# Substitutions in a minibinder against ribosome-binding factor A

The target is ribosome-binding factor A from Acidobacteriota, possibly a single domain of it.

Target sequence: MSTHRLNNLAEQVRQVLSYALSFEMRDPGFDGVTITRVRLSPDLQFADVLFTELDDDTNPEVPIESFRRAKGALKRIVAQRVQMRRVPELRFHVDEDVVAERRIGKILETMHQNDDQADATDAASGETQE

Starting binder sequence: QIDFFKYLLSQFKDDPELQKIAEQMLQKLRRYRRRVRRKPKSGAEAERRRRRVERQIMRQMQDAFNPVKFQKAQQ

Co-folded model of the target and the binder:
């Protein structure tokens, strides 16, 4: 299968899964999850589904377990909505590239923070409302 | 500090289906923040987290709605 066709299918799978997670799955373990990328093997045996959470300090055990429970339903959703010759087995992974990019961004902003001490005055009054 | 919730609701005020979906997403985000223990953050870290949350919400909204329809709502 050509690289362009494979990339188009991968994006279709990503969109279908992203919608299902947001609006069709009721498991609260998905509440903070974004699917960032899907990688299809060229033979369509596997789909690597990469995800992140909103908070980069969290242990991903909750969403991983939710994906494990939902794996069959998500596979069926892909089979029904994406035209593919074979329905791949779904494998779920934290998107480590995004996690690393976020850490680098924190470091770079910390290096610039010496000039932004004034922002702390608003943060002191901005305690989260519950 | 922009109240992102007000922005989303204002963008979808003329479409009850989109407004209902935005409210569901906000409820899910509130449940997530309660489950993930809140820790005090510096001003810079709080701002990075706010921007990340806003970007991820916008991506999820874009994925949930037809890209053409969502792009019109952003203009």
């Amino acid at each position: 299968m050509s690289t362009h066709r494979l990339n188009n299918l991968a994006e279709q799978v990503r969109q279908v899964l992203s919608y299902a997670l947001s609006f069709e799955m009721r498991d609260p373990g998905f509440d903070g999850v974004t699917i960032t990328r899907v990688r299809l093997s060229p033979d369509l045996q596997f789909a690597d589904v990469l995800f992140t959470e909103l908070d980069d300090d969290t242990n991903p055990e909750v969403p991983i377990e939710s994906f494990r429970r939902a794996k069959g339903a998500l596979k069926r959703i892909v089979a029904q909505r994406v035209q593919m010759r074979r329905v791949p087995e779904l494998r779920f992974h934290v998107d480590e590239d995004v996690v690393a990019e976020r850490r680098i961004g924190k470091i770079l902003e910390t290096m610039h923070q010496n000039d932004d001490q004034a922002d702390a005055t608003d943060a002191a009054s901005g305690e989260t409302q519950e | 500090q922009i109240d992102f919730f007000k922005y989303l609701l204002s963008q979808f005020k003329d479409d009850p289906e989109l407004q209902k979906i935005a409210e569901q997403m906000l409820q899910k985000l509130r449940r997530y923040r309660r489950r993930v223990r809140r820790k005090p953050k510096s001003g810079a870290e709080a701002e990075r987290r706010r921007r990340r949350v806003e970007r991820q919400i916008m991506r999820q909204m874009q994925d949930a709605f037809n890209p053409v329809k969502f792009q019109k709502a952003q203009q």

All structures and outcomes described here are computed, and none comes from a measurement.

1. The starting binder receives p.Phe70Arg in its third helix, where Phe70 has no lasting contact with the target. The variant ranks lower, so the starting sequence remains the working design. No reliable binding arrangement emerges, and the contacts do not explain the loss.

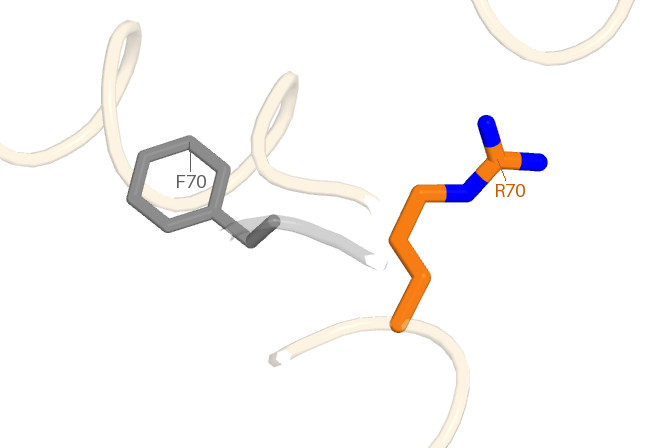
The p.Phe70Arg variant is overlaid on the earlier pose, with the old side chain gray and the new one orange; target residues, blue in close-ups, are too distant to appear here. Each close-up shows one of several predicted models, with close polar atoms joined by dashes; only those that persist from model to model count as bonds in the text.

2. The substitution p.Tyr32Trp alters the binder's second helix, where Tyr32 lies against target Asp31, Gly32, Leu54 and Asp55 and hydrogen-bonds to the Asp55 backbone. Predicted binding is weaker, and tyrosine stays. The variant cannot be placed with confidence; the larger indole may fit poorly between these target loops.

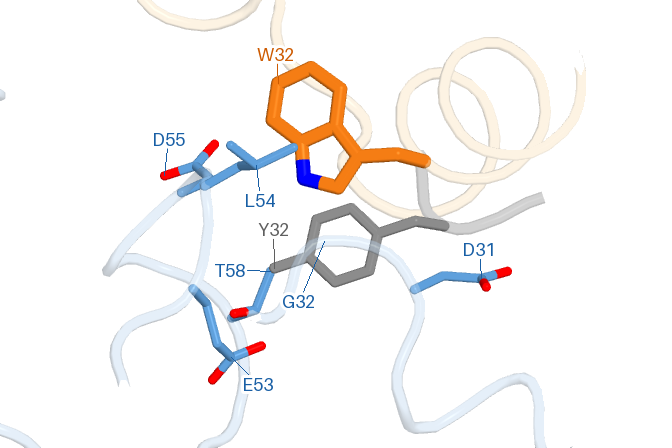
The p.Tyr32Trp site with target Asp31, Gly32, Leu54 and Asp55.

3. This variant pairs p.Arg48Tyr with p.Arg52His in the third helix. Binder Arg48 touches target Lys106 and forms a salt bridge with Glu109. Binder Arg52 bonds to the target's Leu54 backbone and pairs with Asp56, but sits beside the like-charged Arg102. The ranking is essentially unchanged, and neither substitution is kept. In a shifted pose, Tyr48 contacts target Gly105, Lys106 and Glu109, and both new residues hydrogen-bond to target Arg102, the tyrosine to its backbone. These gains may roughly offset the lost salt bridges.

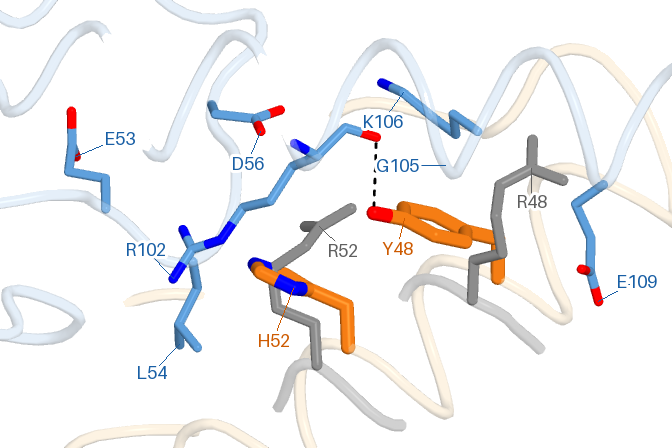
The p.Arg48Tyr and p.Arg52His sites with target Leu54, Asp56, Arg102, Lys106 and Glu109.

4. With p.Arg52Phe, only the arginine next to target Leu54, Asp56 and Arg102 is replaced. The modelled interface improves, and this variant becomes the working design. Phe52 nestles against target Thr52, Leu54, Val98 and Arg102. The pose shifts, giving binder Tyr32 a hydrogen bond to target Glu53 and binder Arg38 a salt bridge to target Asp56. The ring probably suits this largely nonpolar patch while relieving repulsion from target Arg102.

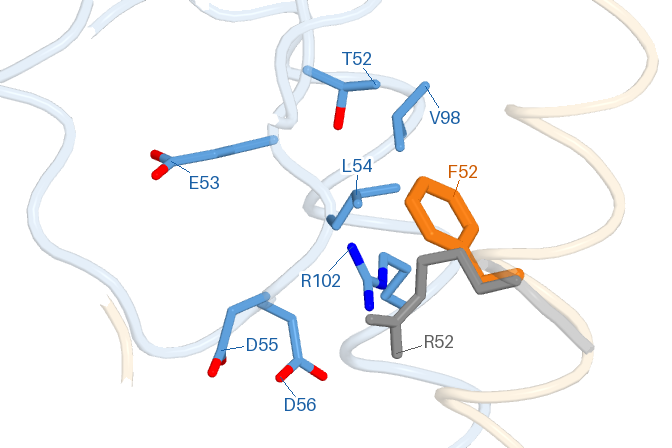
The p.Arg52Phe site with target Thr52, Leu54, Asp56, Val98 and Arg102.

5. Here p.Arg48Asn accompanies p.Gln71Trp. Binder Arg48 contacts target Lys106 and pairs with Glu109, whereas Gln71, late in the binder's third helix, has no stable partner. The combination is expected to hurt and is dropped. Asn48 only grazes target Gly105 and Glu109, Trp71 finds no consistent contact, and the pose moves. Loss of the Glu109 salt bridge is a plausible cause, although the two effects cannot be separated.

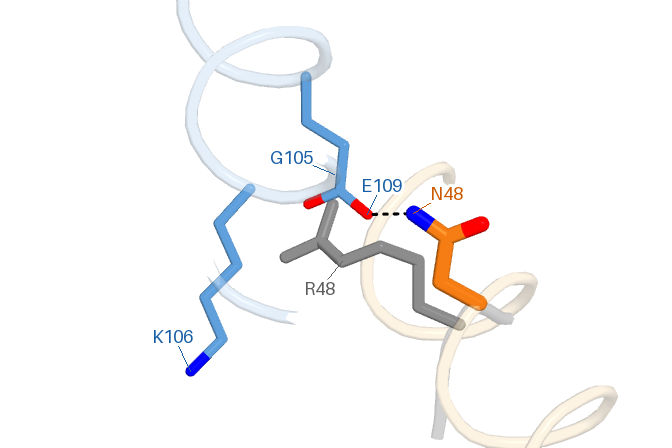
The p.Arg48Asn site with target Gly105, Lys106 and Glu109.

6. The substitutions p.Arg38Leu and p.Phe52Ala are made together. Arg38, in a binder loop, forms salt bridges with target Asp55, Asp56 and Asp57, while Phe52 covers the patch around target Leu54 and Val98. This variant ranks below the working design, which is retained. The binder shifts, with Leu38 touching only target Asp55 and Ala52 scarcely reaching target Leu54. Lost charge pairing, lost nonpolar packing or both could be responsible.

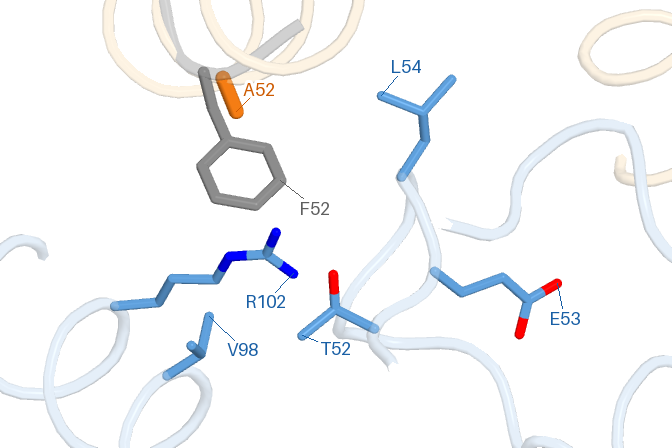
The p.Phe52Ala site with target Thr52, Leu54, Val98 and Arg102.

7. In the third helix, p.Gln60Pro replaces a glutamine that hydrogen-bonds to target Thr34 and the Val33 backbone. It is predicted to diminish binding greatly and is discarded. No dependable pose is found. Proline cannot reproduce the amide's bonds to this target strand, and it probably distorts the helix as well.

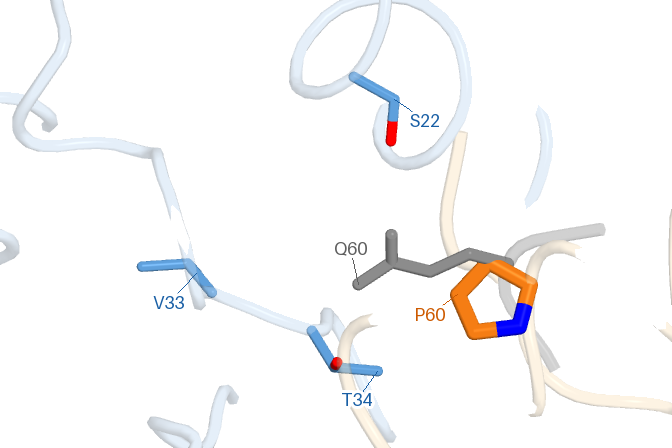
The p.Gln60Pro variant overlaid on the earlier pose, with target Ser22, Val33 and Thr34.

8. The substitution p.Tyr32Phe removes the hydroxyl from binder Tyr32, which now hydrogen-bonds to both target Glu53 and the Asp55 backbone. The variant ranks far lower and is not kept. Its placement on the target is uncertain. Taken with the tryptophan result, this suggests that the site needs the phenol's hydrogen-bonding geometry as well as an aromatic ring.

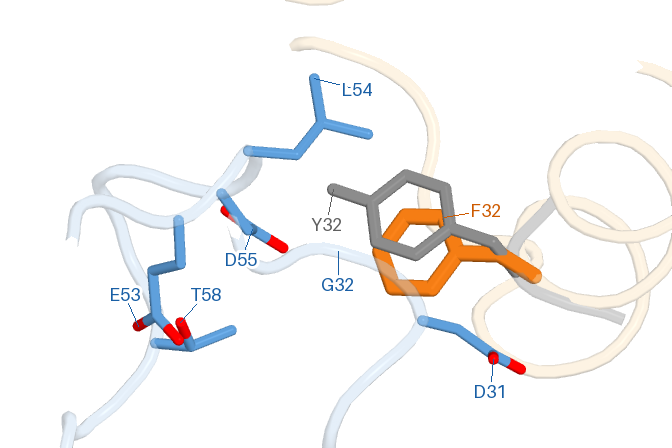
The p.Tyr32Phe site with target Gly32, Glu53, Leu54 and Asp55.

9. Binder Asp63, changed by p.Asp63Leu, forms a salt bridge with target Arg14 and a hydrogen bond with target Ser18. Predicted binding is much weaker, so aspartate remains. The complex cannot be modelled reliably. Leucine can make neither interaction, which likely leaves this polar part of the target helix without a suitable partner.

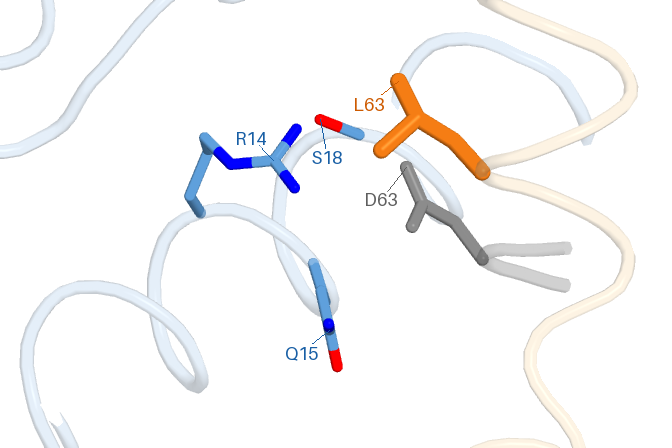
The p.Asp63Leu site with target Arg14, Gln15 and Ser18.

10. In the binder loop before the third helix, p.Ser42Glu replaces a serine with no persistent target contact. The modelled interface deteriorates, and the substitution is set aside. Glu42 also lacks a stable partner, but the pose shifts and binder Arg38 loses its salt bridge to target Asp56. Extra negative charge may be unfavorable near the target's acidic loop, although no direct contact shows this.

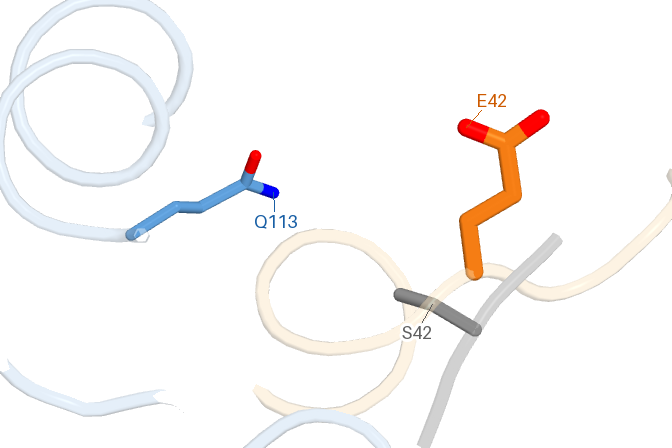
The p.Ser42Glu site with target Gln113.

11. The variant p.Gln71Leu changes a glutamine that makes no regular contact with the target. It ranks lower, leaving the working design as it was. Leu71 is similarly unengaged, while binder Lys28 gains a hydrogen bond to the target's Ser22 backbone. These contacts do not account for the result.

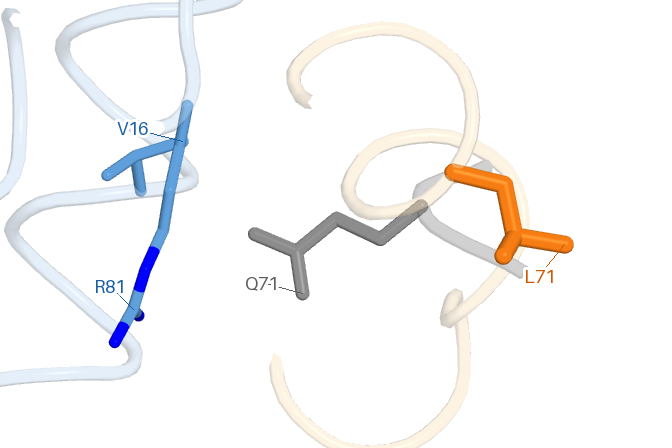
The p.Gln71Leu site with target Val16 and Arg81.

12. The substitution p.Val36Tyr enlarges a binder loop residue that rests on target Asp55. It is expected to hurt, and valine is retained. Tyr36 touches target Thr58 instead. Binder Arg35 trades its contact with target Val62 for a bond to the Pro28 backbone, and binder Tyr32 loses its bond to target Glu53. The added bulk may disturb the neighboring tyrosine's fit.

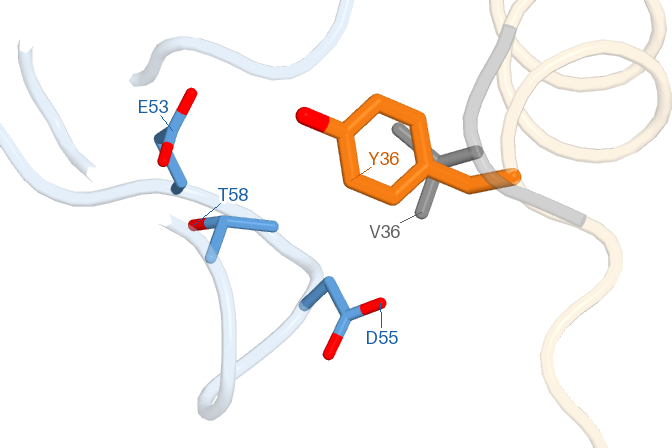
The p.Val36Tyr site with target Glu53, Asp55 and Thr58.

13. With p.Glu45Gln, a binder glutamate near the like-charged target residues Asp56 and Asp57 becomes neutral. Predicted binding weakens, and the change is dropped. Gln45 holds no steady contact; binder Lys41 gains a salt bridge to target Asp57, while binder Arg38 loses one to target Asp56. This exchange offers no clear explanation, but it shows that removing an apparent repulsion need not help.

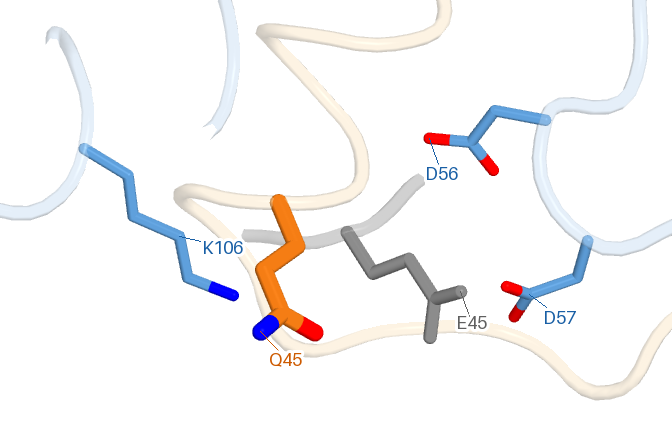
The p.Glu45Gln site with target Asp56, Asp57 and Lys106.

14. One helical turn from binder Phe52, p.Gln56Met replaces a glutamine lying against target Leu54. The substitution is predicted to boost binding and joins p.Arg52Phe in the working design. Met56 reaches both Thr34 and Leu54 of the target, and binder Arg55 gains a salt bridge with target Glu101. A flexible nonpolar chain probably covers this surface better than an amide does.

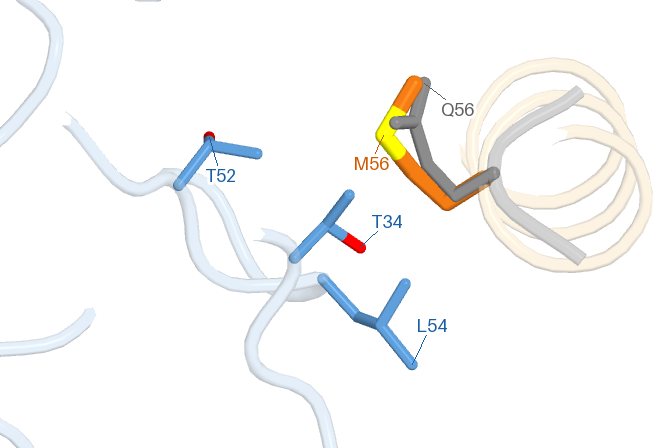
The p.Gln56Met site with target Thr34, Thr52 and Leu54.

15. This variant combines p.Pro67Val and p.Phe70Arg in the third helix. Pro67 has no sustained target contact, and Phe70 only brushes target Val16 and Arg81. The variant ranks higher, and both substitutions are carried forward. In a shifted pose, Val67 sits against target Gln15, Val16, Tyr19 and Arg81, and Arg70 meets target Gln12. Valine may add nonpolar packing and allow a more regular helix. Although p.Phe70Arg alone ranks lower in the starting design, p.Pro67Val is never tested alone, so the gain belongs to the pair.

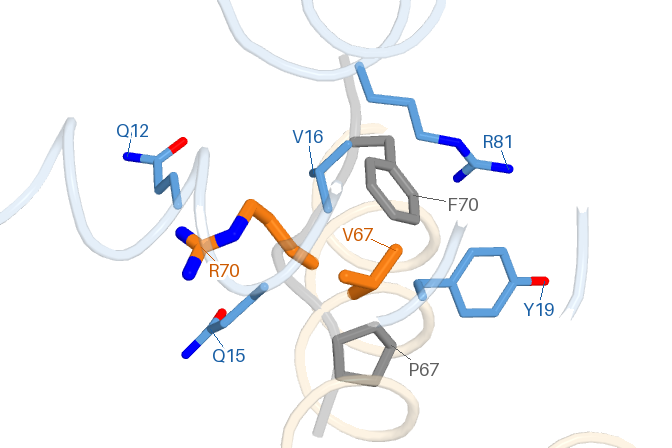
The p.Pro67Val and p.Phe70Arg sites with target Gln12, Gln15, Val16, Tyr19 and Arg81.

16. The substitution p.Gln60Trp replaces the binder glutamine bonded to target Val33 and Thr34. The modelled interface deteriorates sharply, and glutamine stays. No credible docking is obtained. Because tryptophan and proline both rank far lower, loss of the amide's hydrogen bonds is a likely shared cause, perhaps compounded here by crowding.

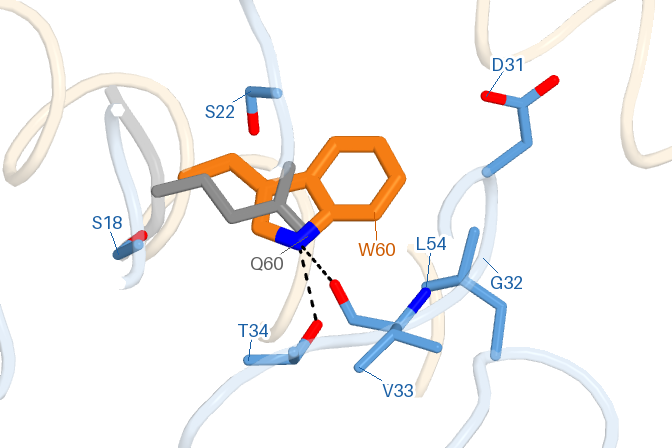
The p.Gln60Trp site with target Ser22, Val33, Thr34 and Leu54.

17. Near the start of the third helix, p.Ala44Leu lengthens a residue in marginal contact with target Glu109. Predicted binding is about the same, and the substitution is not adopted. Leu44 packs against that glutamate. Binder Arg49 gains a salt bridge to target Asp56 but approaches target Arg102, and binder Arg55 loses its pairing with target Glu101, so the changes may cancel.

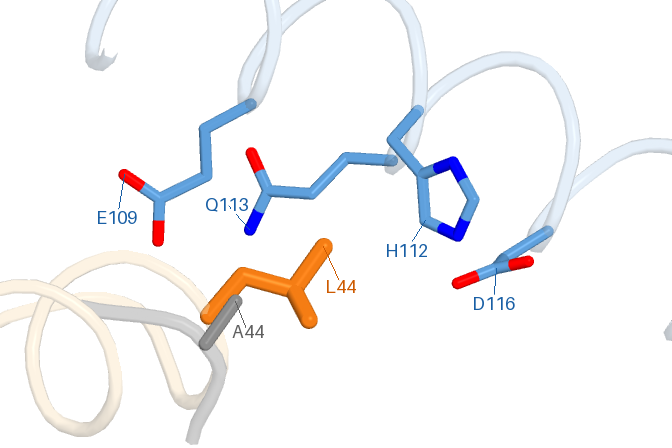
The p.Ala44Leu site with target Glu109, His112, Gln113 and Asp116.

The best design overall is variant 15, carrying p.Arg52Phe, p.Gln56Met, p.Pro67Val and p.Phe70Arg. It ranks far higher than the starting binder, and its interface is predicted with confidence.

Final binder sequence: QIDFFKYLLSQFKDDPELQKIAEQMLQKLRRYRRRVRRKPKSGAEAERRRRFVERMIMRQMQDAFNVVKRQKAQQ

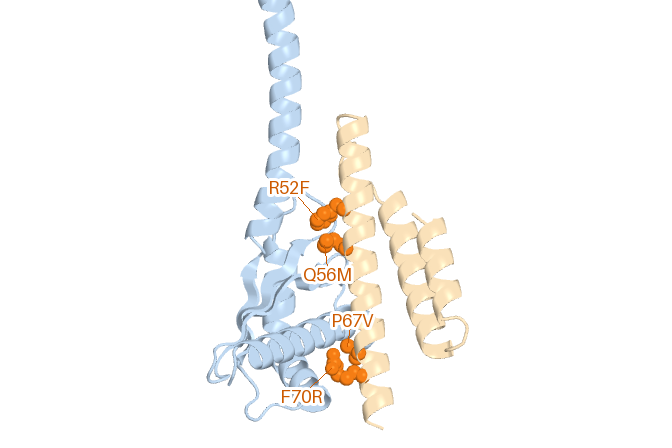
The final complex, with the target pale blue, the binder pale orange and side chains that differ from the start as orange spheres.

The predictions favor a binder that keeps three polar anchors: Tyr32, with its hydroxyl, at the target loops containing Gly32 and Leu54; Gln60, bonded to target Val33 and Thr34; and Asp63, paired with target Arg14 and Ser18. They also favor nonpolar cover around target Leu54, supplied by an aromatic ring at binder position 52 and methionine at 56. Binder Val67 and Arg70, taken together, extend the interface along the target helix from Gln12 to Tyr19. In the final model, binder Ile21, Met25 and Ala64 surround target Phe23, though none is varied, and binder arginines pair with target Asp55, Glu101 and Glu109.

The predictions argue most strongly against exchanging the polar anchors for hydrophobic residues or proline. They also disfavor a bulky ring at binder position 36, glutamate at 42, glutamine at 45, leucine at 71, and the paired changes that remove Arg38 with Phe52, or Arg48 with Gln71.